Point mutations in a nanobody designed against PSB27-H1

The target is the chloroplastic photosystem II repair protein PSB27-H1 of Arabidopsis thaliana.

Target sequence: AEDEEYIKDTSAVISKVRSTLSMQKTDPNVADAVAELREASNSWVAKYRKEKALLGKASFRDIYSALNAVSGHYVSFGPTAPIPAKRKARILEEMETAEKALTRGR

Starting nanobody, numbered sequentially rather than by an antibody scheme: QWQLVESGGGLVQAGGSLRLSCTASGFIFSLNTMGWYRQTAGNEREWVAFIYSDGETYYADSVKGRFTISRDNAKNTVYLQMNSLKPEDTAVYYCATNRLEINGTLSWGQGTPVTVSS

Predicted complex (target, then binder):
Amino acid sequence: AEDEEYIKDTSAVISKVRSTLSMQKTDPNVADAVAELREASNSWVAKYRKEKALLGKASFRDIYSALNAVSGHYVSFGPTAPIPAKRKARILEEMETAEKALTRGR
Amino acid sequence: QWQLVESGGGLVQAGGSLRLSCTASGFIFSLNTMGWYRQTAGNEREWVAFIYSDGETYYADSVKGRFTISRDNAKNTVYLQMNSLKPEDTAVYYCATNRLEINGTLSWGQGTPVTVSS
Repeated sequence: AEDEEYIKDTSAVISKVRSTLSMQKTDPNVADAVAELREASNSWVAKYRKEKALLGKASFRDIYSALNAVSGHYVSFGPTAPIPAKRKARILEEMETAEKALTRGR
Repeated sequence: QWQLVESGGGLVQAGGSLRLSCTASGFIFSLNTMGWYRQTAGNEREWVAFIYSDGETYYADSVKGRFTISRDNAKNTVYLQMNSLKPEDTAVYYCATNRLEINGTLSWGQGTPVTVSS
């Protein structure tokens, strides 16, 4: 169903955010991971932004905000510029909150 | 679709102040990061200031302490308060945001020119 697809896709994006932000800033694969996250983010937003029922869901709003923060950082400062530790922690906390909302249908 | 309209530019003497505004539509402004860039003739646009959706800000070294970016999410508007202006600040100023659904490409407005005379 549509709910199952949304949960699957959103969980995958959450996992990608976590893995990318957990990389050491000196990891030679950071640029590739950031590019992959950018593609996943673009696809997720393009697919789900037009769904009226989702725009009010906490999971959607939390994920959209987090993805925009990550993407905005890298577009502004470059794919190897480290996200400040405080901002990274906030994004990861938002991912945890979003995942809980997602599993509750919110 | 996405529209960004800058305003508030003009001619000002060195040491003076200007406040730029940028009104946005066509996207979820309150959840988007926003930024200001500037461009002098013959050069690429350079980043000036950045603000997260929650209001946390960052600045280029050349403007830190003189410029302040802020946002009013209720009015879909981002501001750039420019104090202690220098002739080197002369540029066309652009408001920008990241468009996730088009591969992270920046969207910007038409720009507002700022001239700082000595």

All structures and changes in binding described here are computational predictions, not experimental observations.

The first mutant, E101D, shortens a CDR3 glutamate that rests against target V45 and forms a salt bridge with target R49. The mutation is predicted to be neutral, so the starting design remains the running best. Aspartate only grazes these residues and target N42, which suggests that the salt bridge is dispensable, although a new backbone hydrogen bond from binder G26 to R49 may compensate.

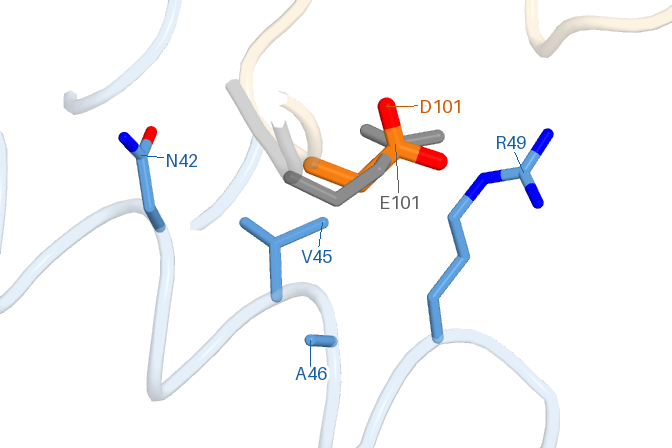
E101D, with the old side chain in gray, the new one in orange, and target N42, V45, A46 and R49 in blue. Here and below, any dashes link polar atoms that lie close in one sampled model; the text goes by what most predictions agree on, which may be fewer bonds.

N103G removes the side chain of a CDR3 residue whose backbone hydrogen-bonds to target R38 and N42. Predicted affinity is essentially unchanged. Glycine keeps the bond to R38, consistent with a position that works mainly through its backbone.

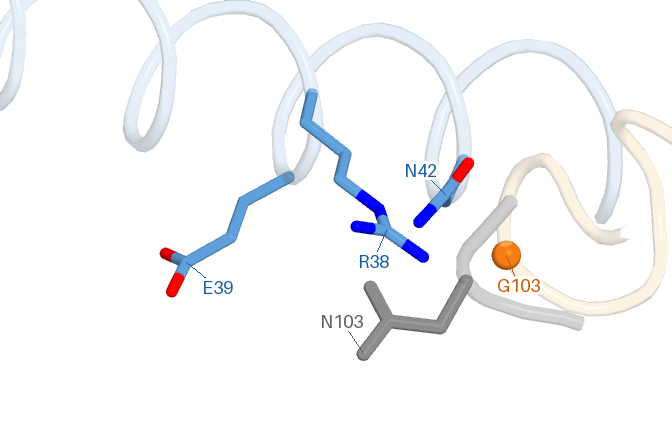
N103G with target R38, E39 and N42.

In CDR1, L31R replaces a leucine lying against target R61, Y64 and S65. The predicted effect is negligible. Arginine preserves that packing, hydrogen-bonds to the R61 backbone and forms a salt bridge with target D62, but its proximity to the positive charge of R61 may cancel these gains.

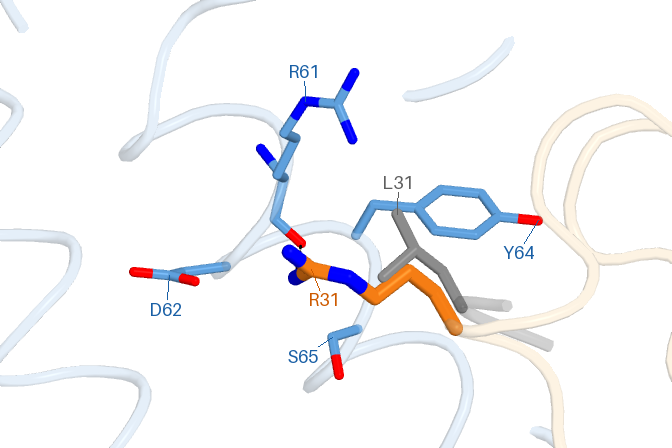
L31R with target R61, D62, Y64 and S65.

T33H alters a CDR1 threonine that hydrogen-bonds to target N68 through both backbone and side chain. This mutant is a poorer predicted binder. Histidine retains the backbone bond and adds others to the main chain of target S65 and A69, but neighboring binder N32 loses its contacts with target Y64 and N68. Accommodating the ring may displace the loop.

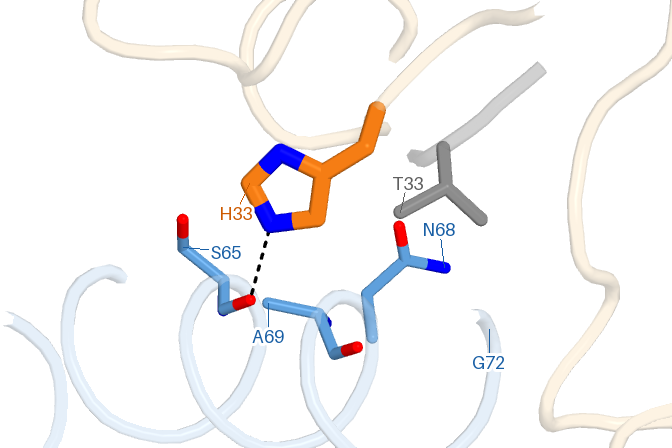
T33H with target S65, N68, A69 and G72.

I28V trims a CDR1 isoleucine that leans on target Y64. The predicted effect is probably negative. Valine makes no persistent contact with the target, perhaps because it is too short to reach the tyrosine ring.

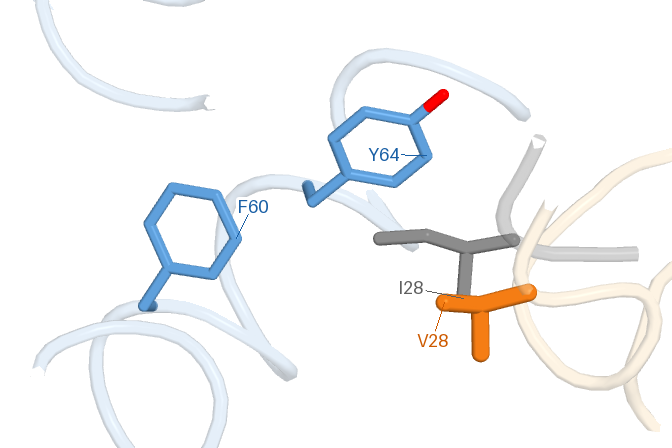
I28V with target F60 and Y64.

G26D places an acid at a CDR1 position that has no stable contact with the target. It is predicted to be neutral. The aspartate forms a salt bridge with target R49, but a peripheral ion pair may do little more than repay the cost of displacing water.

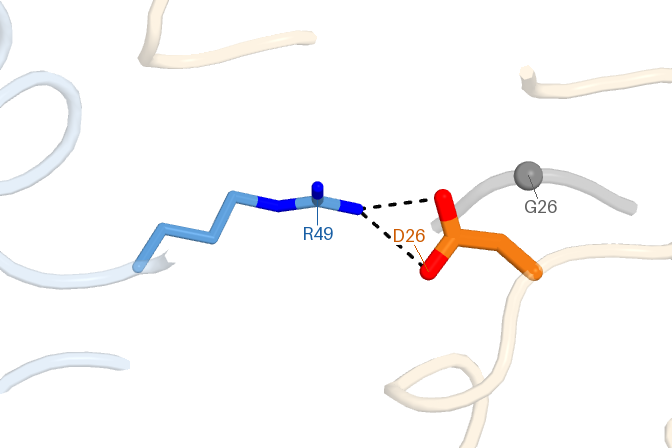
G26D with target R49.

In CDR2, Y52L replaces a tyrosine seated against target A69 and R87. Predicted affinity decreases. Leucine touches both residues, yet binder D54 loses its salt bridge with R87, and CDR1 loses hydrogen bonds to target Y64 and N68. The flat aromatic ring may position the arginine for pairing in a way that a branched side chain cannot.

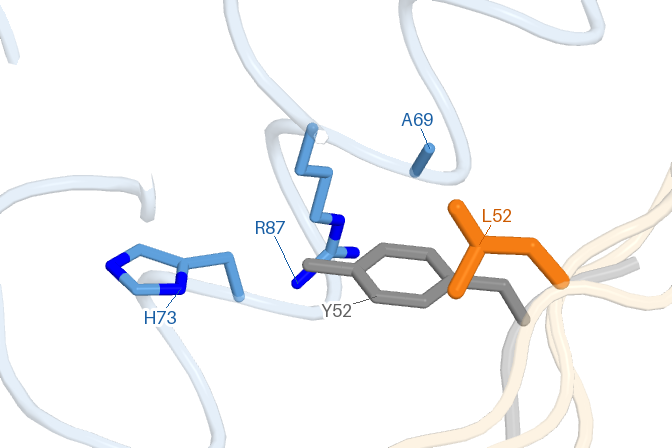
Y52L with target A69, H73 and R87.

G104N adds a side chain to a CDR3 glycine that only brushes target R38, S71 and V75. The mutation is predicted to strengthen binding, and this mutant becomes the running best. Asparagine lies against R38 and hydrogen-bonds to its backbone and to target N42 and S71, while binder Y58 gains contact with target R87. The amide plausibly fills a polar gap, linking two helical segments of the target.

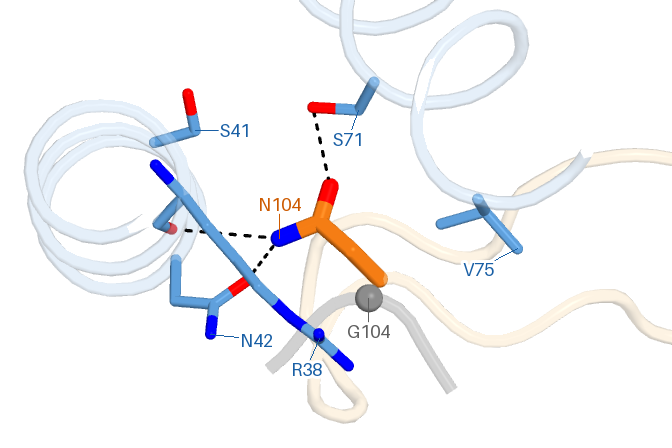
G104N with target R38, S41, N42, S71 and V75.

With G104N carried forward, F50H changes a CDR2 phenylalanine that contacts target F77. Predicted affinity stays about level. Histidine also meets F77, so a more polar ring seems sufficient here, even though CDR3 loses some contacts with target S71 and V75.

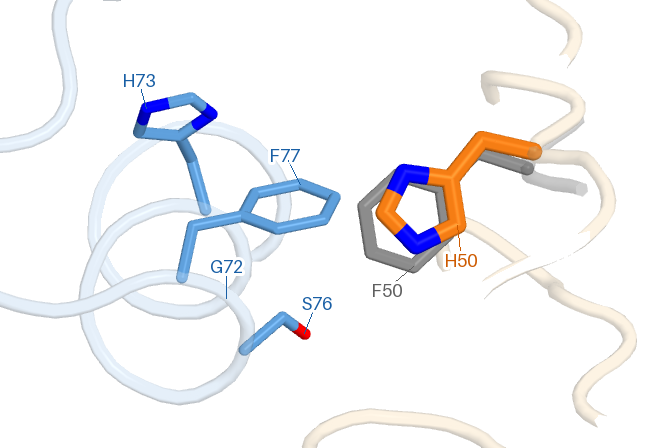
F50H with target G72, H73, S76 and F77.

E56D shortens a CDR2 glutamate that, in the running best, forms salt bridges with target K86 and R87. The mutation is predicted to be neutral. Aspartate pairs only with R87, suggesting that the longer reach to K86 contributes little.

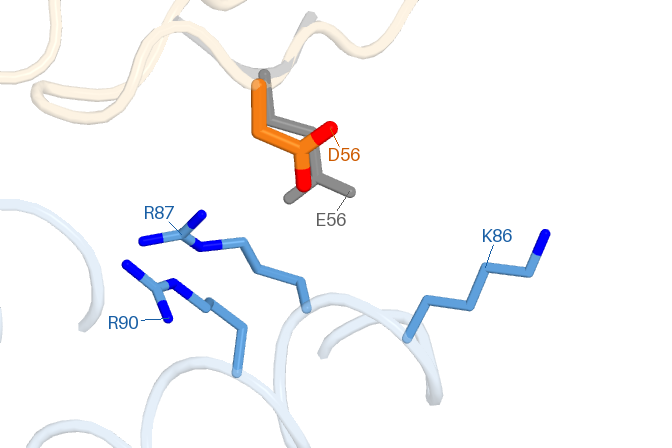
E56D with target K86, R87 and R90.

N98V replaces a CDR3 asparagine that sits against target S71 and G72 and bonds through its backbone to target N68. Predicted affinity increases, and the mutation joins G104N in the running best. Valine keeps the backbone bond and the contact with S71. Elsewhere, binder N32 regains a hydrogen bond to target Y64 that was lost with G104N, binder F50 meets G72, and binder N104 gives up its bond to target N42. Since valine adds no contact of its own, a more compact side chain may simply let its surroundings settle better.

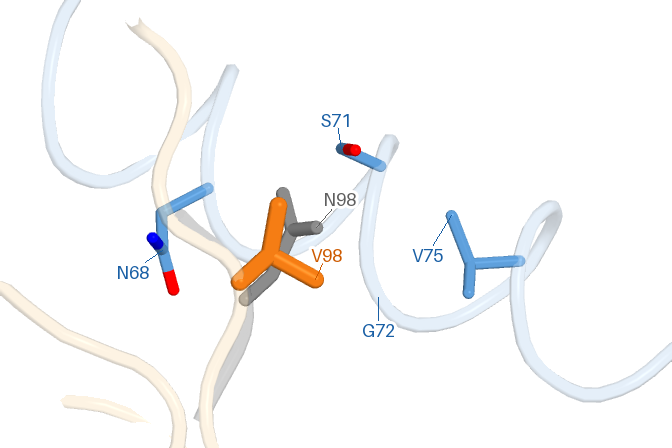
N98V with target N68, S71, G72 and V75.

L100W enlarges a CDR3 leucine nestled among target V45, Y64, L67 and N68. The mutant is neither a better nor a poorer predicted binder, and leucine is retained. Tryptophan covers the same patch, extends to target S41 and N42 and hydrogen-bonds to Y64. Losses nearby, including the backbone bond from binder V98 to N68, may offset the larger footprint.

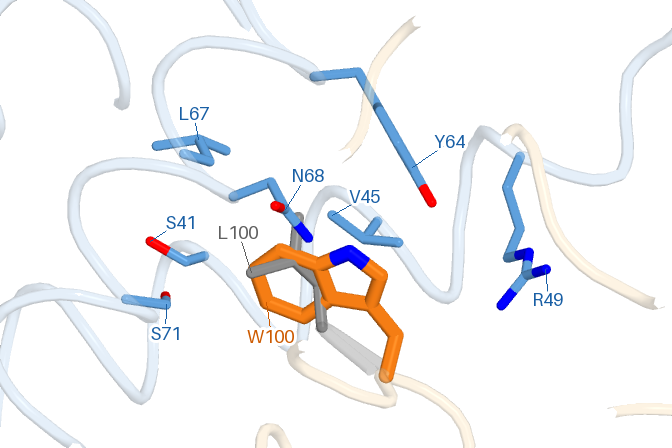
L100W with target S41, V45, R49, Y64, L67, N68 and S71.

V98S puts a small polar residue in place of the valine that touches target S71 and bonds through its backbone to target N68. There is no appreciable predicted effect, so valine stays. Serine keeps both interactions and adds a hydrogen bond to S71. Its parity with valine suggests that the earlier gain owes more to compactness than to hydrophobicity.

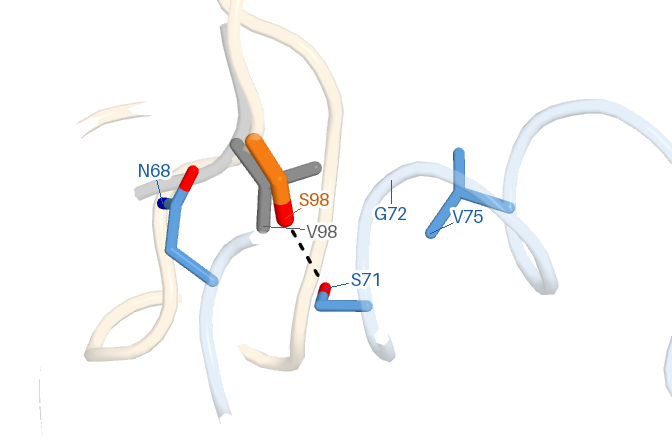
V98S with target N68, S71, G72 and V75.

L31Y returns to the CDR1 leucine, which now contacts target R61 and Y64 and makes a backbone hydrogen bond to target S65. The mutation is predicted to be deleterious. Tyrosine preserves these contacts and bonds to the backbone of target L55, but the hydrogen bonds from binder N32 to Y64 and from binder S53 to S65 disappear. Because the long, flexible arginine is tolerated in the starting design, the difficulty may be the rigid bulk of the ring.

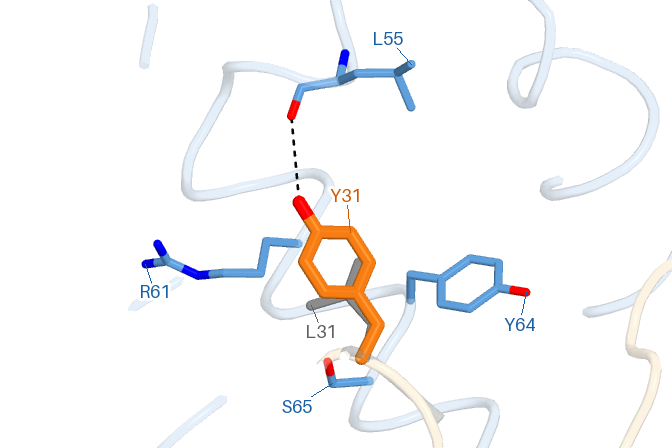
L31Y with target L55, R61, Y64 and S65.

At the base of CDR3, T97Y replaces a threonine in marginal contact with target N68. It is predicted to weaken binding. Tyrosine finds no lasting partner on the target, while binder D54 and E56 lose their salt bridges with target R90 and K86, respectively. Local contacts do not explain the result, though the large ring may shift how the nanobody sits.

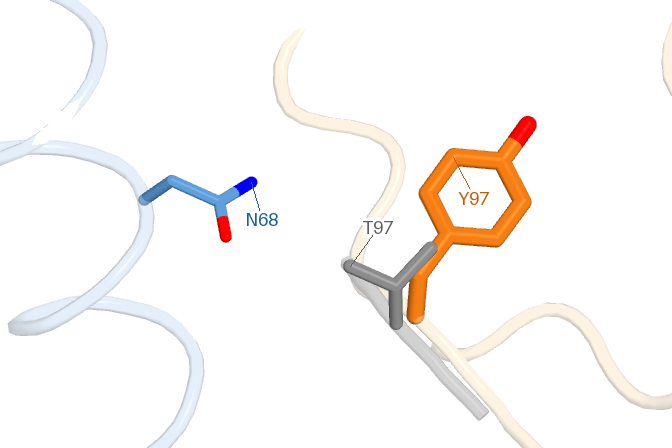
T97Y with target N68.

N32H changes the CDR1 asparagine that hydrogen-bonds to target Y64 and rests on target N68. The predicted effect is positive, and the mutation enters the running best. Histidine both hydrogen-bonds to and lies against each of these residues. Its imidazole probably suits the site because it combines polar atoms with a flat packing surface.

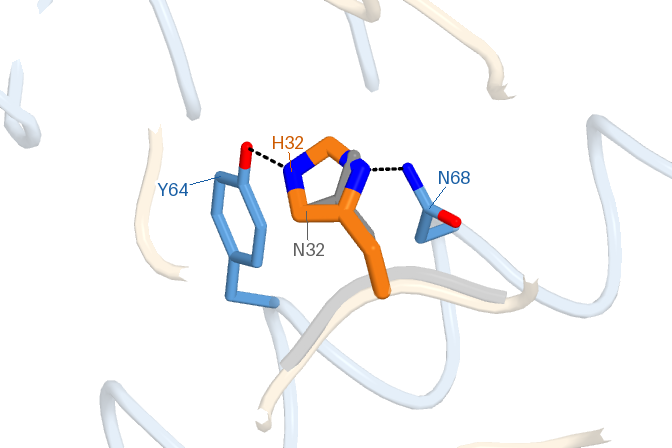
N32H with target Y64 and N68.

The best design overall combines N32H, N98V and G104N. It is a far better predicted binder than the starting nanobody, and its interface is modelled with confidence.

Final sequence: QWQLVESGGGLVQAGGSLRLSCTASGFIFSLHTMGWYRQTAGNEREWVAFIYSDGETYYADSVKGRFTISRDNAKNTVYLQMNSLKPEDTAVYYCATVRLEINNTLSWGQGTPVTVSS

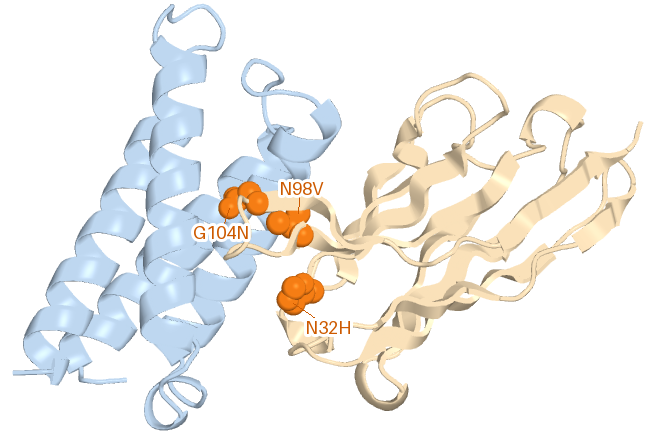
The final complex, with the target in pale blue, the binder in pale orange, and the side chains introduced by N32H, N98V and G104N as orange spheres.

The predictions favor a binder that fits closely around the target's helical surface from Y64 to S71. On the binder, this means a histidine at position 32 to engage target Y64 and N68, backbone hydrogen bonds from positions 33 and 98 to N68, a compact valine or serine at 98, and an asparagine at 104 spanning target R38 and S71. Leucines at binder positions 31 and 100 supply adequate nonpolar packing. In CDR2, the predictions favor tyrosine over leucine at 52, beside acids at 54 and 56 that face target K86, R87 and R90, and they accept either phenylalanine or histidine at 50 against target F77.

The changes to avoid, by the same predictions, are bulky rings at binder positions 31, 33 and 97 and probably a shorter side chain at 28. Extra salt bridges to target R49 or D62 bring no predicted gain. New contacts appear to help this interface only when the surrounding loops can accommodate the side chain that makes them.